The target is a putative toxin from a toxin-antitoxin system of Segatella, a member of the PIN family. The site considered here is a largely helical surface where nonpolar side chains lie among polar and acidic ones, and its partner is a minibinder of 80 residues. All structures, and all verdicts on whether a change helps, harms or preserves binding, are computed rather than measured.

Target sequence: MVYAVIDTNIFVSALITHNSNASTVRVLESLFLHRIIPLYNDDIIKEYDEVLHRAKFKLSDDQICTVIELVKQNGIDSSRFPYAGEMPDEDDRVFYEVESVN

Starting binder sequence: MSKKELIEEAAEKMLDGPIGFLFHILVLGQKLRKRGYSLKEIEKAVDELEKLAKKIAKDPKEVEETVKEGKKYLKKFFPN

Here is the predicted structure of the unmutated complex.
Amino acid sequence: MVYAVIDTNIFVSALITHNSNASTVRVLESLFLHRIIPLYNDDIIKEYDEVLHRAKFKLSDDQICTVIELVKQNGIDSSRFPYAGEMPDEDDRVFYEVESVN
Amino acid sequence: MSKKELIEEAAEKMLDGPIGFLFHILVLGQKLRKRGYSLKEIEKAVDELEKLAKKIAKDPKEVEETVKEGKKYLKKFFPN
Repeated sequence: MVYAVIDTNIFVSALITHNSNASTVRVLESLFLHRIIPLYNDDIIKEYDEVLHRAKFKLSDDQICTVIELVKQNGIDSSRFPYAGEMPDEDDRVFYEVESVN
Repeated sequence: MSKKELIEEAAEKMLDGPIGFLFHILVLGQKLRKRGYSLKEIEKAVDELEKLAKKIAKDPKEVEETVKEGKKYLKKFFPN
């Protein structure tokens, strides 16, 4: 189990790619299988909302709402844990930034 | 788009692989929720989606498993 802040570009790549073997699609799979626990706060959610709604990506509001809901359903609101020592399972904690392979 | 057309569109996303299909099951649920459909009605629409996707699938069991997982997430979209 891995705790990570997921870079917004990971979701962009996953939503517009048709390559199921891309590392970004594997991150989405890990979310669905509860292998990655996303960390979020209001600023992170605002960034997802702003970036994913950019017209160049041609994503529907329904797709964007689904991504944000998945992060909130599977994740931890990190604003409730201002110190690293308060997070669950500190021994498995990893600051995980998956750089886009795009 | 009609409810039937939305279901048919989502069934074709099975061809994107199980992760893509799972995501589009949830997108279908969000679309129907915004139109005022209940969870029970959305689950029935997902059952119809499953039937259509199995007709074109190489692995119908994978479709079943993906739909089951999608229904678990859809229930979380409907707060008490």

The target's L15, L28, F32, V67 and L70 make up much of the nonpolar surface, with D62, Q63, T66, E69 and Q73 alongside. The starting binder meets it mainly through helix 2, from I19 to K34, and through Y73, K76 and F77 of helix 4. Every substitution is made in the binder, each variant starting from the best design so far.

Swapped into the starting design, F23L and H24W are predicted to impair binding severely. The binder's F23, on helix 2, lies against the target's L15, Q63, T66, V67 and L70, while H24 only grazes Q63. The variant cannot be placed reliably on the target. Leucine may underfill the space left by the ring, or tryptophan may crowd the interface beside it.

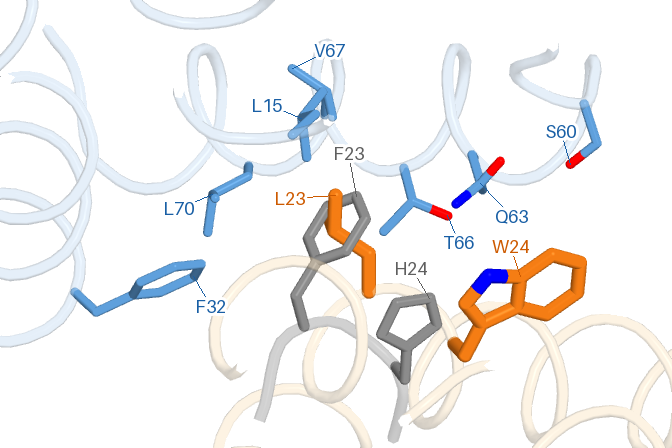
F23L and H24W near the target's L15, F32, Q63, T66, V67 and L70, with old side chains gray, new ones orange and target residues blue. In every panel, a dashed line is a polar contact in that particular model; the text counts only contacts that most of the models share.

The pair I19V and F77I marks a predicted regression from the starting design. On helix 2, I19 rests on the target's L28, E29 and F32, and on helix 4, F77 meets the target's E69. Both replacements are smaller and could cover less surface, but without a dependable model of the complex, neither can be singled out.

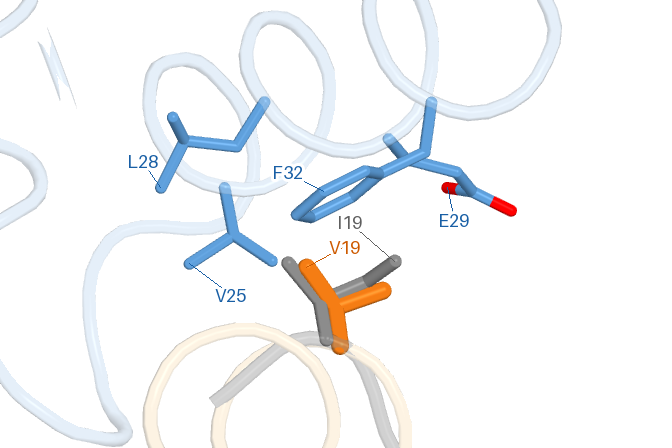
I19V beside the target's V25, L28, E29 and F32.

When it comes to Q30R and K34H, both on helix 2, predicted binding gets much better. Q30 merely brushes the target, whereas R30 lies against the target's D62 and C65 and forms a salt bridge with D62. H34 gives up the salt bridges that K34 makes with the target's D61 and D62. Elsewhere, binder D16 gains a hydrogen bond to target H18, F23 reaches F32 and H24 settles against Q63, although L26 leaves L70. Arginine's length and positive charge plausibly suit this acidic patch, though its effect is not isolated. Both substitutions are carried forward.

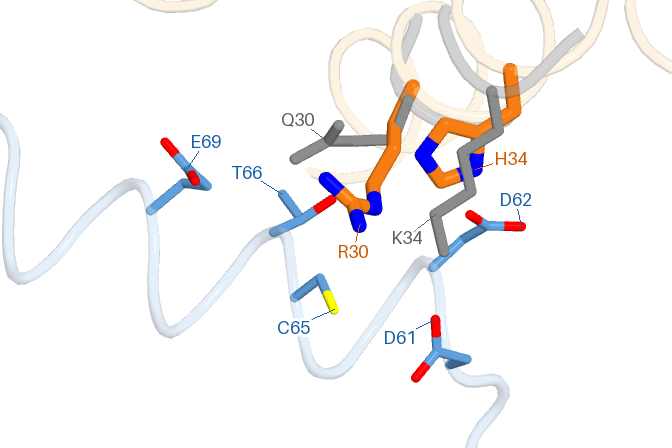
Q30R and K34H with the target's D61, D62, C65, T66 and E69.

Y73I and F77P are expected to disfavor complex formation strongly, relative to this new best design. The binder's Y73 lies against the target's F32, L70 and N74, and hydrogen-bonds to N74 and the backbone of F32. Isoleucine keeps only the nonpolar contact with F32. The binder's F77 now covers the target's E69, L70 and Q73, but proline scarcely reaches Q73 and, lacking a backbone NH, may disturb helix 4. The binder shifts on the target and sheds contacts beyond that helix too.

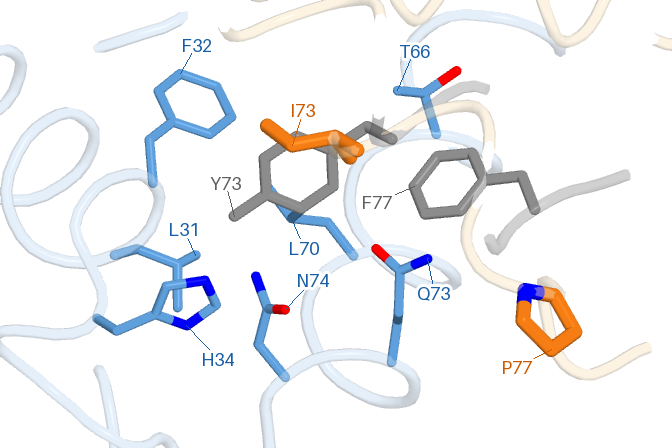
Y73I and F77P with the target's F32, L70, Q73 and N74.

Next to the best design so far, the variant with L26Y and K31Y is predicted to bind far worse. On helix 2, L26 sits against the target's F32 and T66. Tyrosine keeps T66, trades F32 for L70 and hydrogen-bonds to the target's Q73. Y31 still touches the target's D62, but without a complementary charge. Despite some gains nearby, the binder's Y73 loses L70 and R30 no longer lies snugly against D62, suggesting that the new rings unsettle their neighbors.

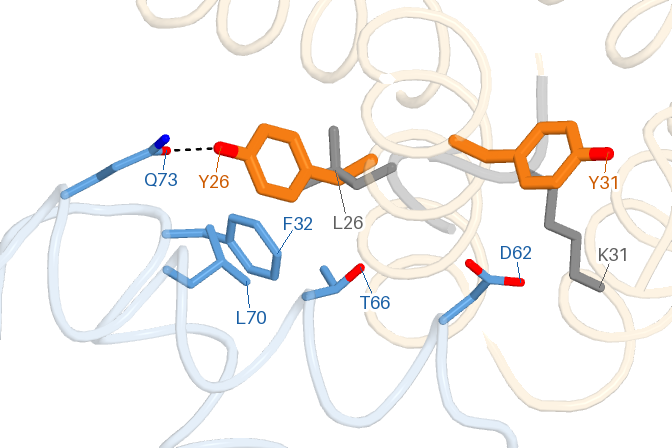
L26Y and K31Y with the target's F32, D62, T66, L70 and Q73.

Introduced into the best design so far, I19V and G20I boost predicted binding. V19 touches the same target residues as isoleucine does, namely V25, L28, E29 and F32. G20 has no consistent partner, and I20 just skims the target's A14, V25 and L28. These small differences do not clearly explain the gain, although replacing flexible glycine may steady helix 2 while adding a little nonpolar cover. Both substitutions are carried forward.

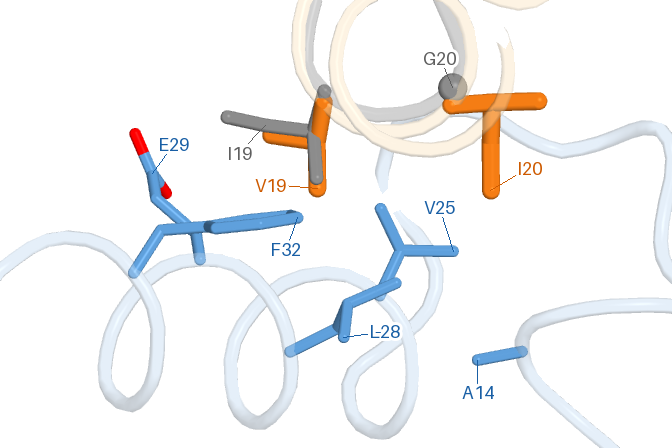
I19V and G20I with the target's A14, V25, L28, E29 and F32.

L22N with L26F registers as a large computed step back from the best design so far. Both helix 2 positions still touch the target's F32, but position 26 loses T66, and the binder's Y73 loses both its packing against F32 and its hydrogen bond to that residue's backbone. The two leucines and the tyrosine appear to fit around F32 as a group, which a polar amide or a bulkier ring could upset.

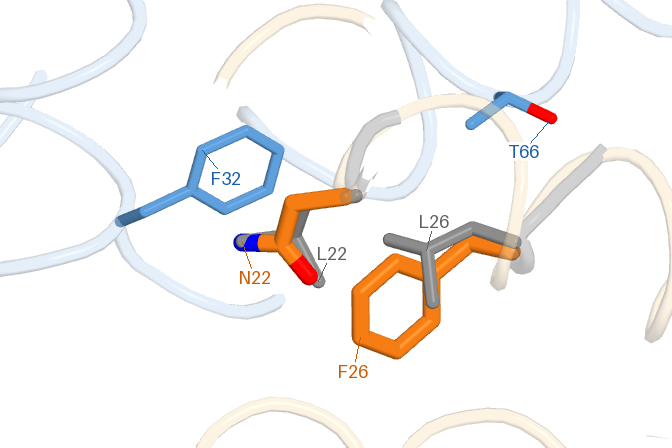
L22N and L26F with the target's F32 and T66.

With V27H and F77L, modelled binding gets much worse. V27, on helix 2, nestles among the target's D62, Q63 and T66, where histidine may be too large. Leucine at 77 removes the broad ring that covers the target's E69, L70 and Q73. No convincing bound arrangement emerges, so both explanations are tentative.

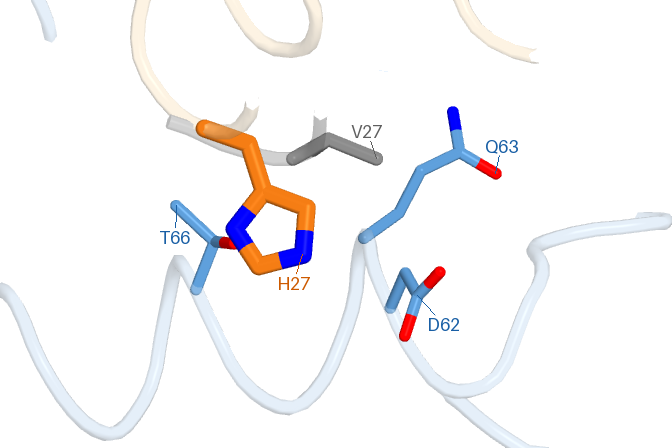
V27H beside the target's D62, Q63 and T66.

L22I and V27E are predicted to weigh heavily against complex formation, and the binder's position becomes uncertain. Glutamate would put a negative charge where valine touches the target's D62, making repulsion a reasonable guess. Isoleucine, which branches closer to the backbone than leucine, might also fit differently against the target's F32.

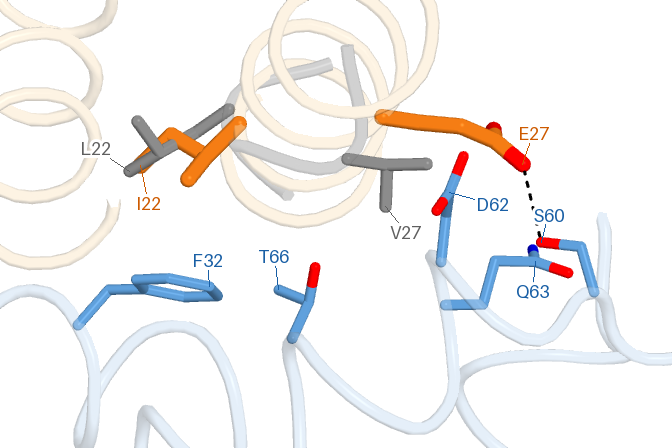
L22I and V27E with the target's F32, D62, Q63 and T66.

Compared with the best design so far, the variant with H24N and H34K is expected to bind about equally well, and it is not carried forward. N24 lets go of the target's Q63, while K34 restores a salt bridge with D62, which histidine hardly reaches. Either the effects cancel or neither contact counts for much.

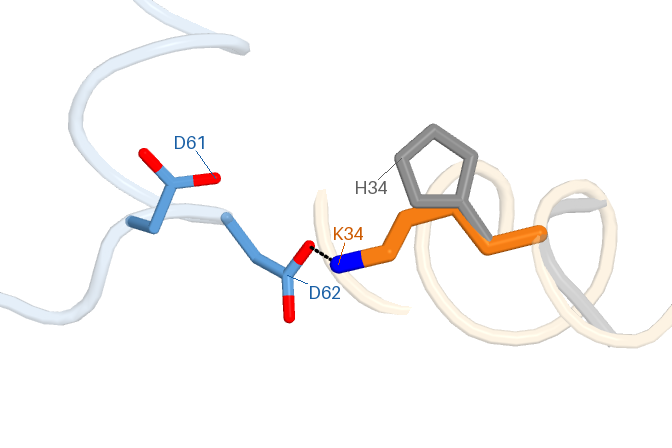
H34K beside the target's D61 and D62.

Placed in the best design so far, F23W and Y73H sharply impair predicted binding. Tryptophan adds the target's L28 and L70 to the contacts at position 23 and drops Q63. H73 still touches the target's F32 but loses L70, N74 and the tyrosine's hydrogen bonds. Binder R33 gains a salt bridge with target E69, while binder H24 and L26 lose Q63 and T66, respectively. The shorter reach of histidine may be the main cost, though crowding by tryptophan cannot be excluded.

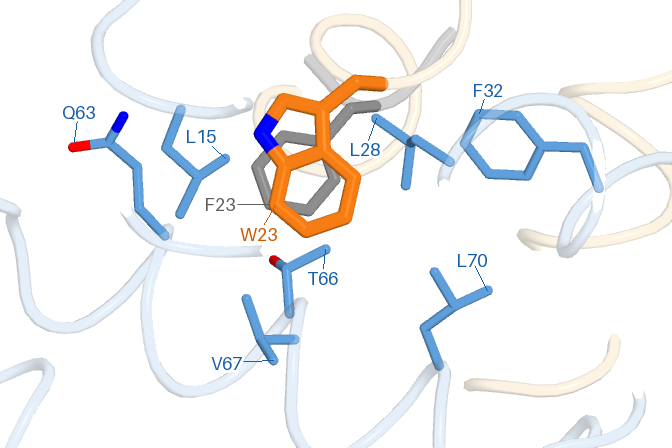
F23W among the target's L15, L28, F32, Q63, T66, V67 and L70.

The combination of L26D and K31R amounts to a large predicted regression. Aspartate keeps contact with the target's T66 but abandons F32 and sits near the like charge of E69. R31 forms a salt bridge with the target's D62 as R30 loses its own, and the binder's Y73 again comes away from F32. A carboxylate seems poorly suited to this partly nonpolar, partly acidic spot.

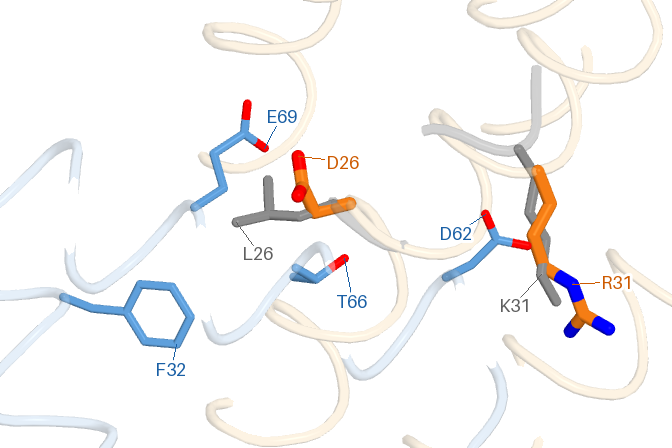
L26D and K31R with the target's F32, D62, T66 and E69.

As for D16T and K31L, computed binding falls steeply, and no trustworthy complex is obtained. D16, on helix 1, only lightly touches the target's loop residues H18 and S20, while K31 lies against the target's D62. Removing a positive charge beside that aspartate may hurt, but these modest contacts do not account for the size of the decline.

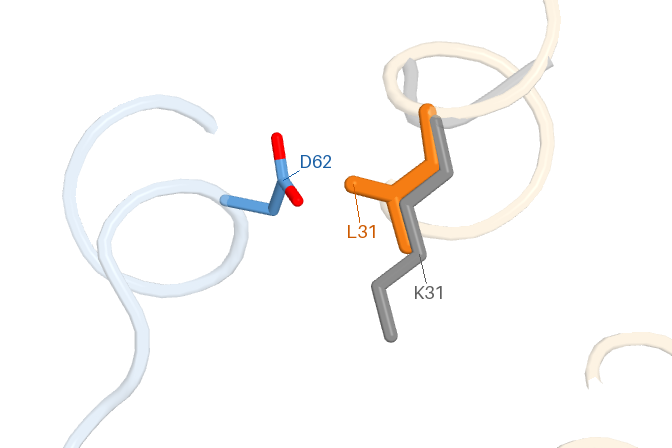
K31L beside the target's D62, with the variant laid onto the earlier design's pose.

V27N and K31S are expected to disfavor complex formation. N27 hydrogen-bonds to the target's T66 and the backbone of Q63, and S31 hydrogen-bonds to D62. Meanwhile binder F23 loses target F32, L26 loses T66, and R30 loses its salt bridge with D62. Polar groups must give up water to pair with one another, so the new bonds may return too little to cover these losses.

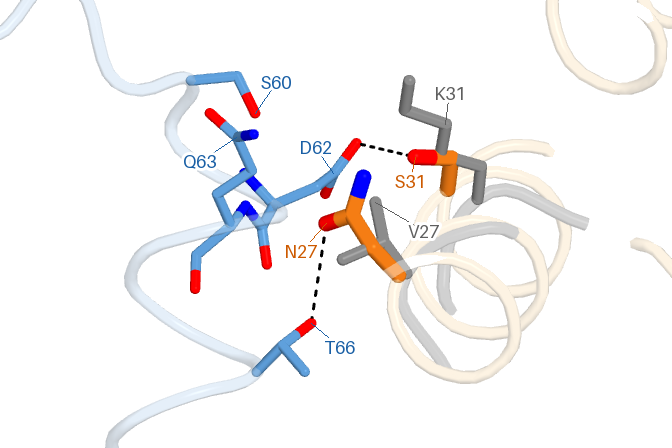
V27N and K31S with the target's S60, D62, Q63 and T66.

Beside the best design so far, the variant with G17S and L22K is modelled as binding far worse. S17, in a binder loop, rests on the target's S20, which glycine only grazes, and K22 touches the target's F32 as leucine does. The contacts leave the result unexplained. Partly burying lysine's charge could be costly, or the loop may need glycine's backbone freedom.

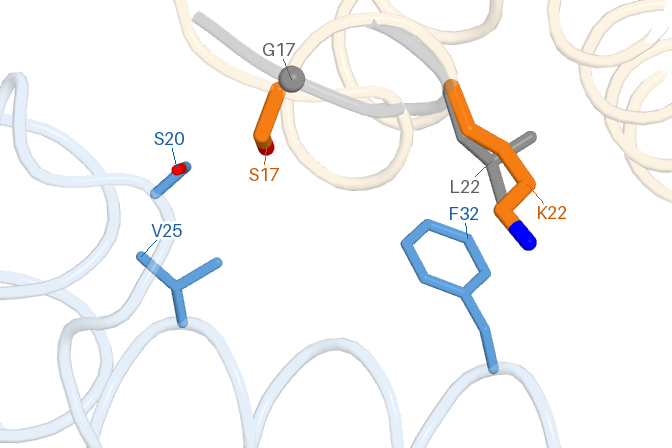
G17S and L22K with the target's S20, V25 and F32.

Swapped into the best design so far, V19L and Y73D greatly weaken predicted binding, leaving the bound arrangement unresolved. Aspartate lacks the ring that Y73 sets against the target's F32, L70 and N74, and is probably too short to reproduce its hydrogen bonds. Leucine may also fit less well than valine against the target's V25, L28, E29 and F32.

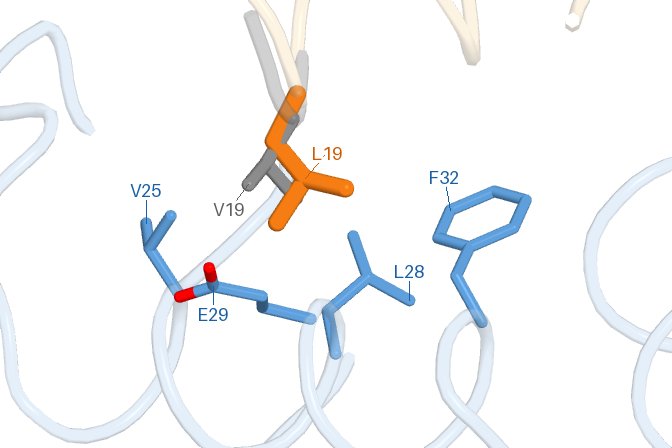
V19L beside the target's V25, L28, E29 and F32.

The best design overall carries I19V, G20I, Q30R and K34H. Its interface is modelled with confidence, and it is predicted to bind far better than the starting design.

Final binder sequence: MSKKELIEEAAEKMLDGPVIFLFHILVLGRKLRHRGYSLKEIEKAVDELEKLAKKIAKDPKEVEETVKEGKKYLKKFFPN

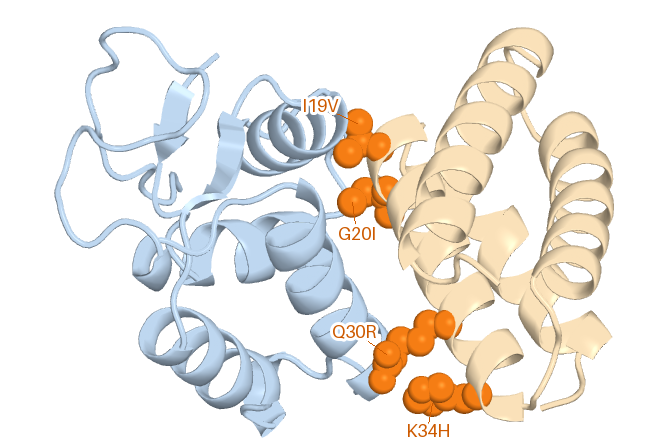
The whole final complex, with the target pale blue, the binder pale orange and side chains that differ from the start shown as orange spheres.

Because the substitutions come in pairs, preferences at single positions remain inferences. The predictions favor a closely fitted nonpolar face on binder helix 2, with phenylalanine at 23 against the target's L15, F32 and V67, leucines at 22 and 26 against F32, and a compact valine at 27 against Q63 and T66. Valine at 19, paired with isoleucine at 20, suits the patch around the target's V25 and L28. On helix 4 they favor aromatic rings: tyrosine at 73, which both packs and hydrogen-bonds at the target's F32 and N74, and phenylalanine at 77 across E69, L70 and Q73.

Toward the target's acidic D62 and E69, the predictions favor long, positive side chains, with arginine at binder position 30 and lysine at 31, while positions 24 and 34 appear more forgiving. They argue against acidic residues at 26, 27 and 73, polar or charged residues at 22, rings at 26 and 27, and smaller side chains at 73 and 77. They also caution against adding a hydrogen bond or salt bridge at the expense of the packing around the target's F32.